# Edits to a minibinder against an archaeal PadR domain

The target is the transcription regulator PadR N-terminal domain-containing protein from a Heimdallarchaeota archaeon.

Target sequence: MDELEDQYSKWKGQLNRGLIEFVTLLLLRKERHGYDILQLIRANIPVAEEIADGPIYALLSRLKHRGFLSSKLLQKQGKNRRYFSLTSSGVNLLQKMLQDWEIITSAIGEFQDISES

Starting binder sequence: MRERVVAFAREHGLDPDEDPEVARYVNMTEEADRNGDPDAFIIALFDLIRLRPGNPIPEDLWDATQEFLMEVVPEIN

The two are predicted to dock like this:
């Protein structure tokens, strides 16, 4: 096995676990069906293009159970579809993540400048 | 629970008696259920039903899987 590809794959896996939760909360600023969340992530985040259905569904279920999401069941075209949205606790969690994200991206820029100086 | 998962899989052309990989994922759902681990059950179930259509599964299959999960894992409801 190529050592470069193995190390890159491991790094991607770790990055995606936290990134997917953050992005899921961000997308849920609007009420969405879980399948739409999966499709949006795969289409817009190349490092997550292979993310599977199960982990997304399990994440949504867990976040709802822990009180960060609410859901409602809507019947459309003879099918039950569960739509998710943020609770007030979910909004607070997302706000903390957004604040940390700004700090992280700023710090990365500073580290790049340090290495060149 | 195993019988319900097998019946659902067979509705979608997945037979554990004909395909050892189907049997493997059915066993994983059974183990997750026995351990009281709904996340592991959900993940194993989706891994099972995507064996034929791949990743991602069609939206109709996502919806059918959600309906099954609402029936057999009440805490999702």
């Amino acid at each position: 096995m190529d050592e470069l590809e193995d190390q890159y794959s491991k790094w991607k896996g770790q990055l995606n676990r936290g990134l997917i939760e953050f992005v899921t909360l961000l997308l849920l600023r609007k009420e969405r069906h879980g399948y739409d969340i999966l499709q949006l992530i795969r289409a817009n985040i190349p490092v997550a293009e292979e993310i599977a259905d199960g982990p997304i569904y399990a994440l949504l279920s867990r976040l709802k159970h822990r009180g960060f999401l609410s859901s409602k069941l809507l019947q459309k075209q003879g099918k039950n579809r569960r739509y998710f949205s943020l609770t007030s606790s979910g909004v607070n969690l997302l706000q903390k993540m957004l604040q940390d994200w700004e700090i992280i991206t700023s710090a990365i820029g500073e580290f790049q400048d340090i290495s060149e100086s | 629970m195993r019988e319900r998962v097998v019946a659902f899989a067979r509705e979608h052309g997945l037979d554990p008696d004909e395909d050892p990989e189907v049997a493997r994922y059915v066993n994983m759902t059974e183990e997750a259920d026995r351990n009281g681990d709904p996340d592991a059950f959900i993940i194993a179930l989706f891994d099972l039903i995507r064996l034929r259509p791949g990743n991602p599964i069609p939206e109709d299959l996502w919806d059918a899987t959600q309906e099954f999960l609402m029936e057999v894992v009440p805490e999702i409801n």

Every complex described here is a computed model, and every binding outcome is a prediction drawn from it, not a measurement.

## Round 1

The binder edit L69→K makes predicted binding much weaker, so the starting design remains the baseline. In the binder's fourth helix, lysine still lies against target Y57, as leucine does. Its charge may be unwelcome beside that ring, and a backbone hydrogen bond from binder I57 to target D53 also disappears.

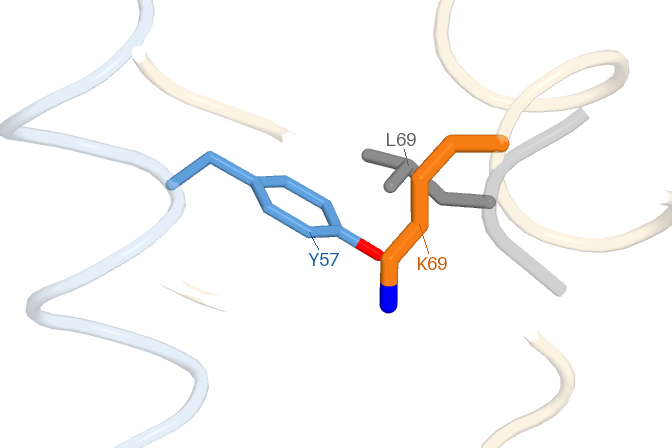
L69→K beside target Y57, with the old side chain gray, the new one orange and target residues blue. Dashes in these pictures mark polar contacts in a single prediction; the text goes by what most predictions agree on, which may be fewer bonds.

## Round 2

With I42→L, the binder is far less likely to bind, by the model, and the edit is dropped. This third-helix position keeps target Y57 and A58 and adds G54, while the binder's loop loses contacts with target R42 and D53. The different branching may alter the fit, but the local contacts do not explain so large a decline.

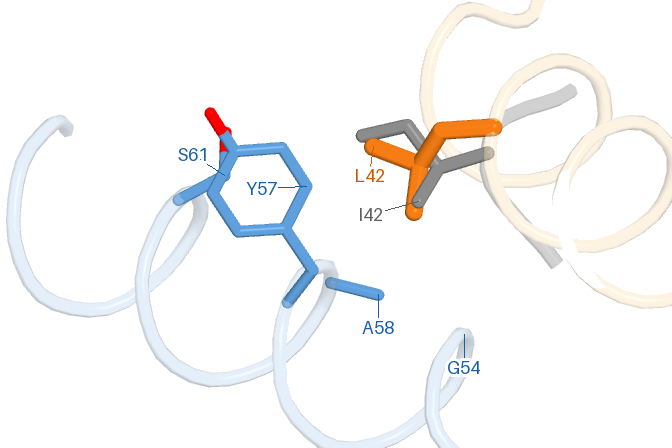
I42→L with target G54, Y57, A58 and S61.

## Round 3

F46→M + D63→I + L69→E gives much weaker predicted binding and is discarded. The model cannot place this variant reliably. In the baseline, binder F46 covers target D53, G54 and Y57, L69 also meets Y57, and D63 bonds to target H33 and R81. Packing and charge pairing change together, so no single edit can be blamed.

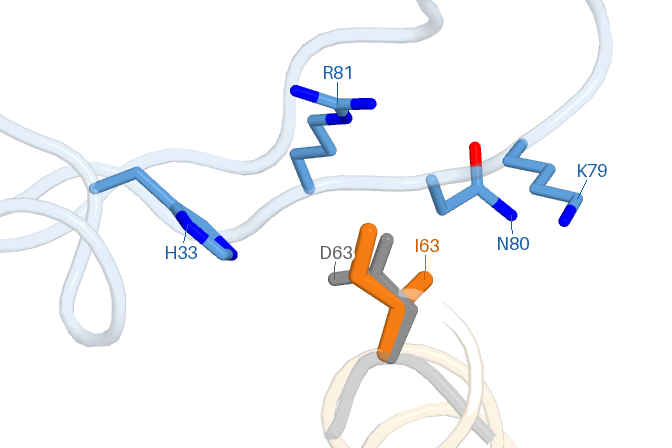
D63→I with target H33, K79, N80 and R81.

## Round 4

After I57→W + E59→S + M70→R, predicted binding is far weaker, with no dependable docking arrangement. The baseline stays. Its loop residue I57 rests on target D53, E59 pairs with target R81, and M70 touches target L73 and R82. Removing an acid and adding a base plausibly suits those arginines poorly.

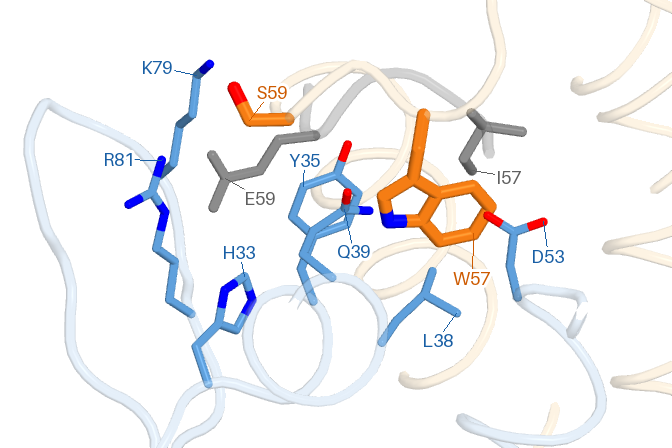
I57→W + E59→S laid onto the earlier pose, with target Y35, D53 and R81.

## Round 5

The model rates P56→K + E59→F + W62→V much less likely to bind, and the set is rejected. Binder K56 lacks proline's contact with target R42, and F59 cannot form the salt bridge to target R81. Where tryptophan spans target G34, Y35, D53 and Y57, valine reaches only Y57, probably leaving this surface underfilled.

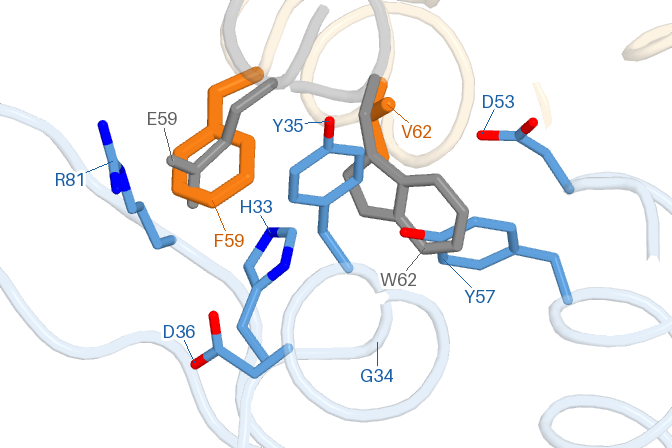
E59→F + W62→V with target Y35, D53, Y57 and R81.

## Round 6

P58→S + A64→D makes predicted binding stronger and becomes the baseline. Both positions lie in the fourth helix. Serine, like proline, only grazes target Y35, but aspartate forms a salt bridge with target K79 where alanine has no lasting contact. That pairing is a plausible cause, though the edits are not tested separately.

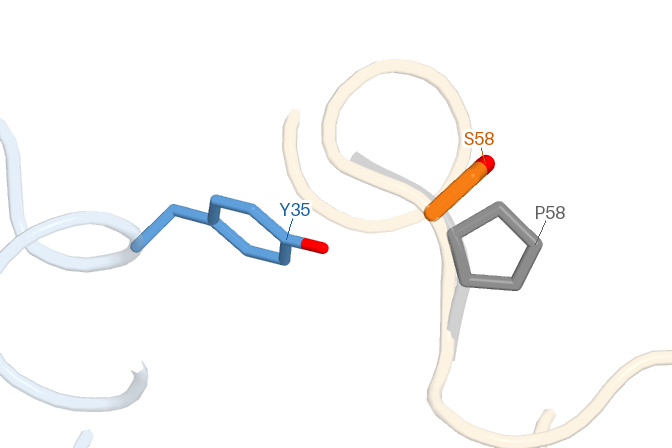
P58→S beside target Y35.

## Round 7

Predicted binding is stronger with W62→F + Q66→D + M70→E, and all three are carried forward. Binder F62 retains most of tryptophan's packing, including target Y35, L38 and Y57. Binder D66 hydrogen-bonds to target Y57 and pairs with R82, while E70 gives up methionine's contact with target L73 to bridge K64 and R82. Together, the acids appear to complement this basic patch.

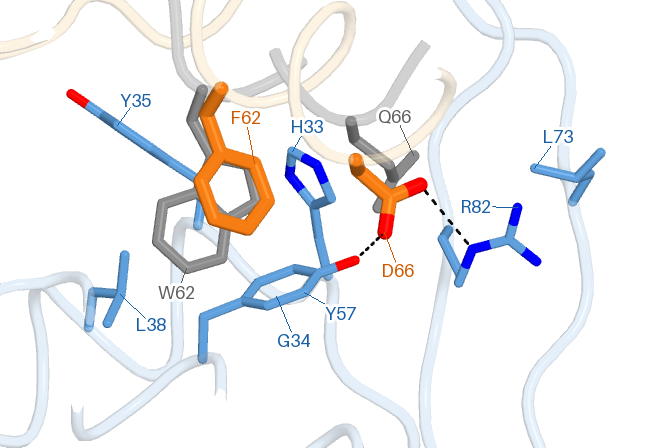
W62→F + Q66→D with target Y35, L38, Y57 and R82.

## Round 8

D39→S leaves the binder less likely to bind, by the model, so aspartate stays. From the third helix, it packs against target A58 and forms a salt bridge with target R62. The shorter, neutral serine only brushes them, suggesting that the charge pair helps secure this edge.

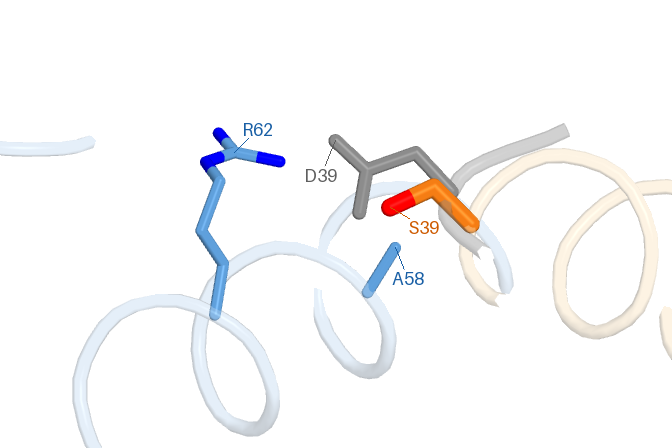
D39→S with target A58 and R62.

## Round 9

N55→P yields stronger predicted binding and joins the baseline. Neither side chain at this loop position holds a contact with the target. Nearby, however, binder S58 now packs against target Y35 and D53 and hydrogen-bonds to D53, while binder I57 loses its backbone bond to Y35. Proline restricts backbone rotation, so it may help indirectly by positioning the start of the fourth helix.

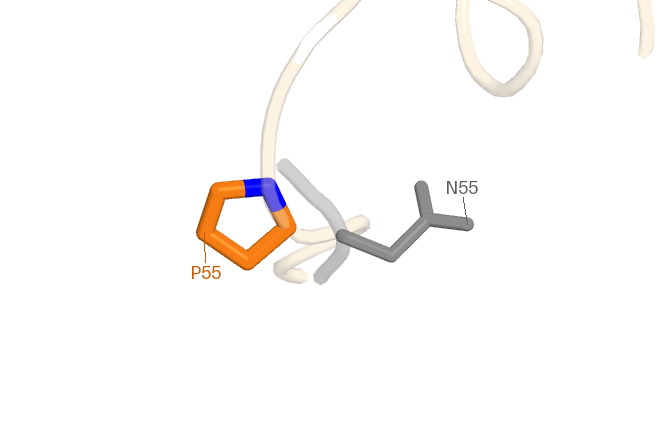
N55→P, with the old binder laid onto the new pose and no target residue close enough to draw.

## Round 10

For E70→D, predicted binding is much weaker, and glutamate is retained. Aspartate keeps the salt bridge to target R82 but loses the one to K64, and binder S58 loses its contacts as well. With the charge unchanged, the likely difference is reach: aspartate is one methylene shorter.

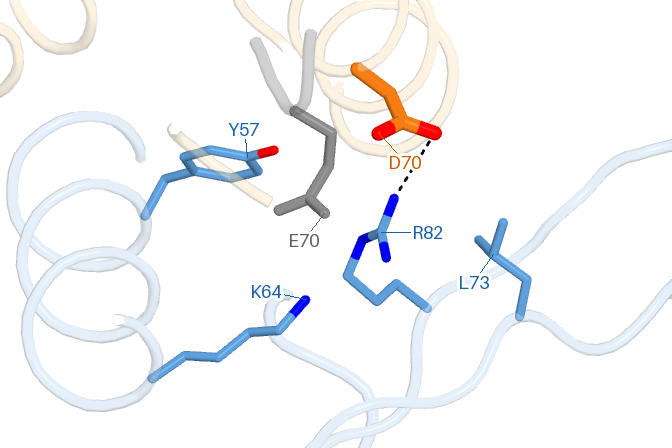
E70→D with target Y57, K64, L73 and R82.

## Round 11

S58→P + D66→S is far less likely to bind, by the model, and is set aside. Proline has no hydroxyl to bond with target D53. Binder S66 still meets target Y57 but loses the salt bridge to R82. A new pairing of binder E67 with that arginine apparently does not compensate.

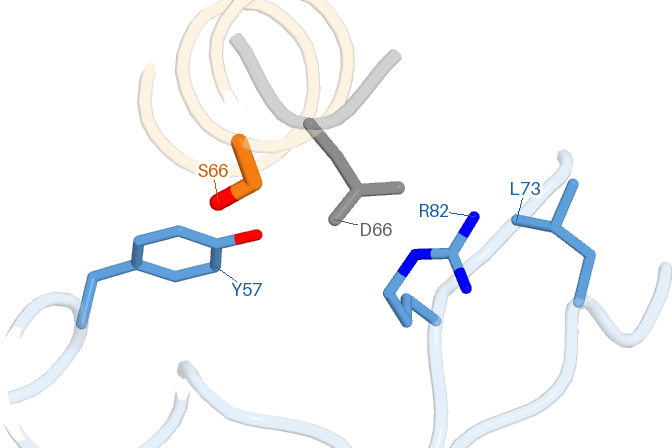
D66→S with target Y57, L73 and R82.

## Round 12

With E59→Q + D60→S + D63→W, predicted binding becomes much weaker, so the baseline stands. These edits remove the binder's salt bridges from positions 59 and 63 to target R81, and from 60 to target K79. Tryptophan packs against target H33, Y35 and R81, but its bulk seems a poor substitute for the lost charges.

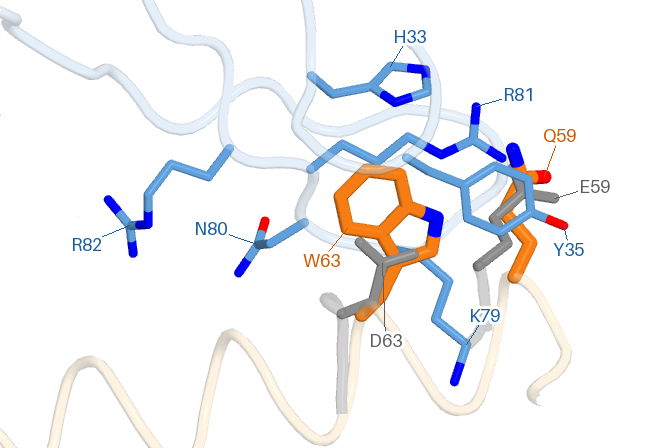
D63→W + E59→Q with target H33, Y35, K79 and R81.

## Round 13

F62→V + L69→Q gives far weaker predicted binding and is not kept. The model finds no convincing complex. In the baseline, binder F62 nestles among target residues including Y35, L38, I56 and Y57, and L69 also touches Y57. Shrinking one and making the other polar probably erodes the hydrophobic center.

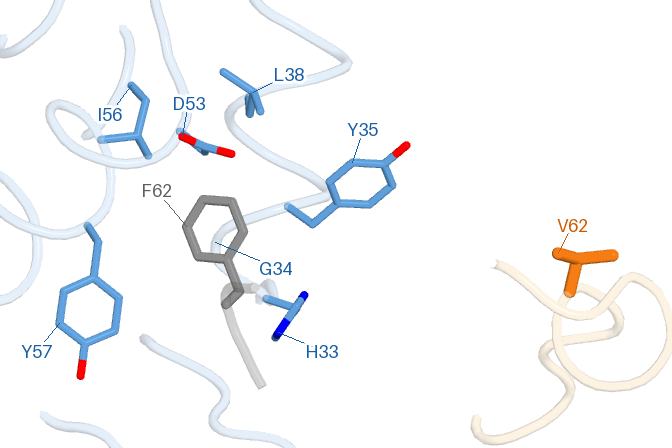
F62→V laid onto the earlier pose, with target Y35, L38, I56 and Y57.

## Round 14

By the model, F46→A + R50→M + F62→Y is much less likely to bind. Its placement is uncertain, and the baseline is unchanged. The edits remove the ring covering target G54 and Y57, take away the arginine now paired with target D53, and add a hydroxyl to the binder's central phenyl ring. Any of these could contribute.

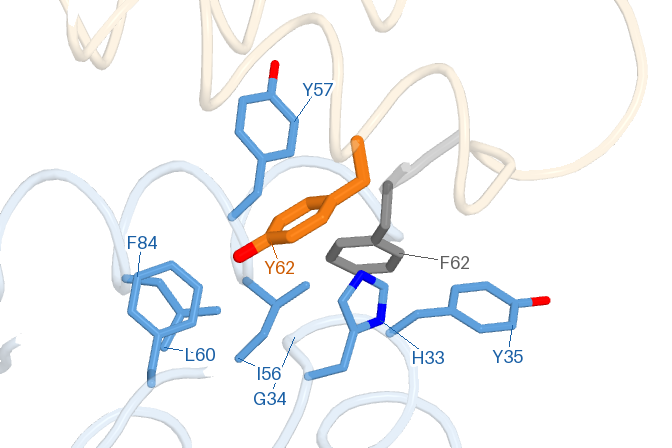
F62→Y with target H33, Y35, I56 and Y57.

## Round 15

F62→W + D66→Q + E70→M makes predicted binding much weaker and is dropped. This reverses round 7: the binder's salt bridges to target K64 and R82 vanish, and tryptophan misses target H33 and I56. The result supports the earlier trio as a group without ranking its members.

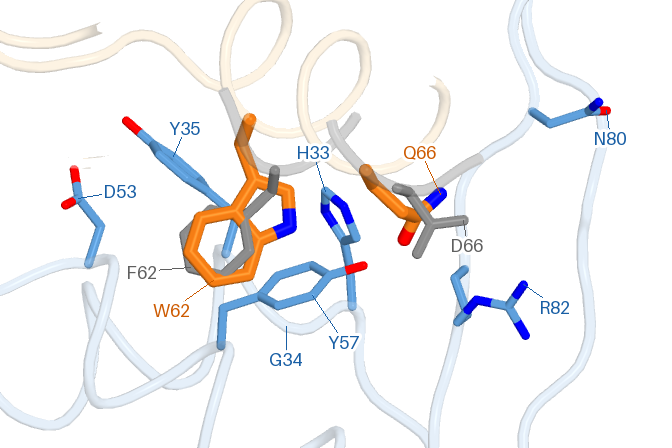
F62→W + D66→Q with target H33, Y35, Y57 and R82.

## Round 16

Predicted binding is far weaker for I43→M + F46→I, and neither edit survives. No trustworthy arrangement emerges. In the baseline, binder I43 rests on target P55 and F46 lies over target D53, G54 and Y57. Both replacements are hydrophobic, so shape may matter here, with a flat ring suiting the surface around glycine.

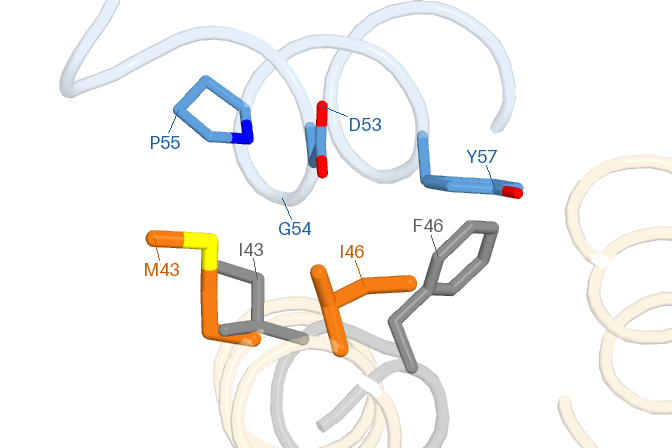
F46→I + I43→M with target D53, G54, P55 and Y57.

## Round 17

F62→M + D64→E + E70→F is much less likely to bind, by the model, and the baseline holds. Methionine misses target H33, L38 and I56. Binder E64, though still acidic, loses target K79, while F70 touches target R82 without glutamate's salt bridges. Both packing and charge pairing appear to suffer.

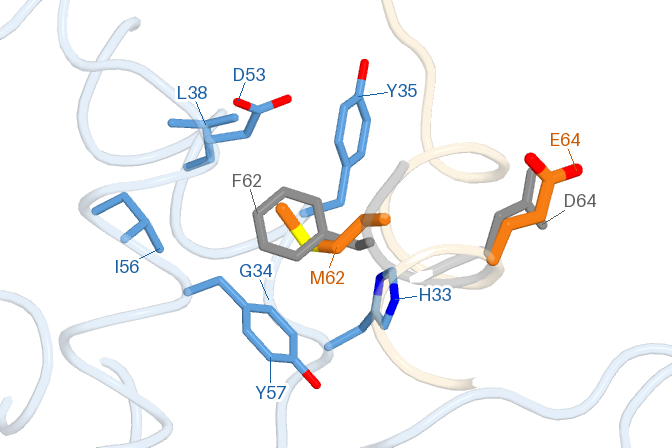
F62→M + D64→E with target H33, L38, I56 and Y57.

## Round 18

R50→K + E70→K produces much weaker predicted binding and is discarded. Binder K50 fails to keep arginine's salt bridge with target D53, and K70 puts a positive charge beside target R82. The binder shifts on the target, consistent with lost attraction and added repulsion.

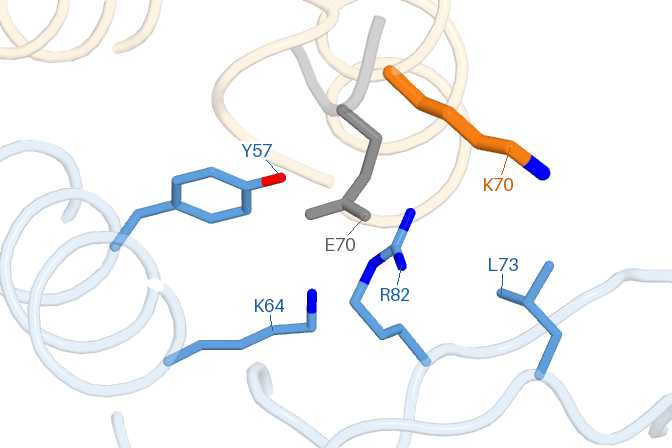
E70→K with target Y57, K64, L73 and R82.

## Round 19

S58→E makes the binder far less likely to bind, by the model, so serine remains. Glutamate hydrogen-bonds to target Y35 but loses serine's contact with target D53, and binder F62 loses target H33 and I56. A longer, negative side chain probably fits poorly near that aspartate.

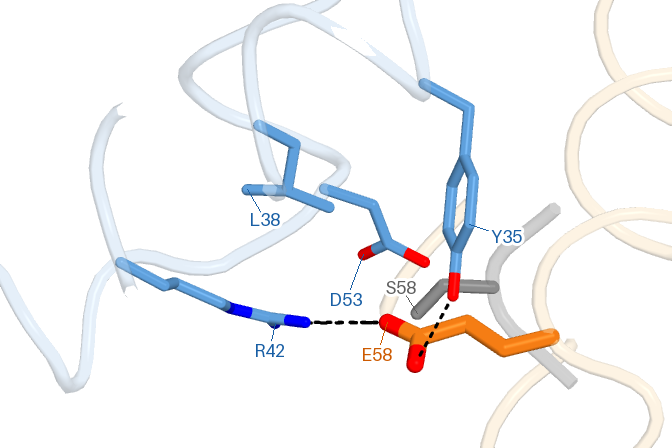
S58→E with target Y35, L38, R42 and D53.

## What the predictions favor

The best design is the baseline from round 9, carrying N55→P + P58→S + W62→F + A64→D + Q66→D + M70→E. Its predicted binding is much stronger than the starting design's, and the model is confident of its interface.

Final binder sequence: MRERVVAFAREHGLDPDEDPEVARYVNMTEEADRNGDPDAFIIALFDLIRLRPGPPISEDLFDDTDEFLEEVVPEIN

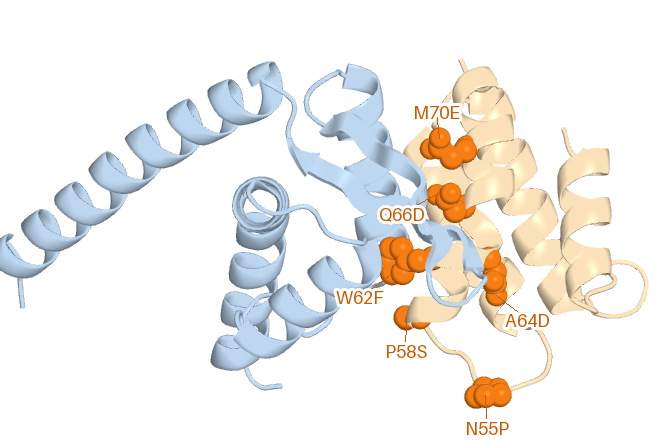
The final complex, with the target pale blue, the binder pale orange and side chains that differ from the start as orange spheres.

The predictions favor a closely fitted hydrophobic center around target Y57. Binder I42, F46, F62 and L69 surround it, with F62 also reaching target Y35, L38 and I56, and binder I43 resting on target P55.

Around that center, they favor acids facing the target's basic residues: binder D39 for R62, E59 and D63 for R81, D60 and D64 for K79, D66 for R82, and the longer E70 for both K64 and R82. Target D53 instead suits binder R50 and the small hydroxyl-bearing S58, apparently positioned by proline at binder position 55.

The changes to avoid are shrinking the central aromatics, putting a charge at binder position 69 or an acid at 58, and neutralizing or reversing the acidic rim, although much of this evidence comes from combined edits. Even the conservative I42→L and E70→D are strongly disfavored in the models, so branching and reach deserve as much care as charge.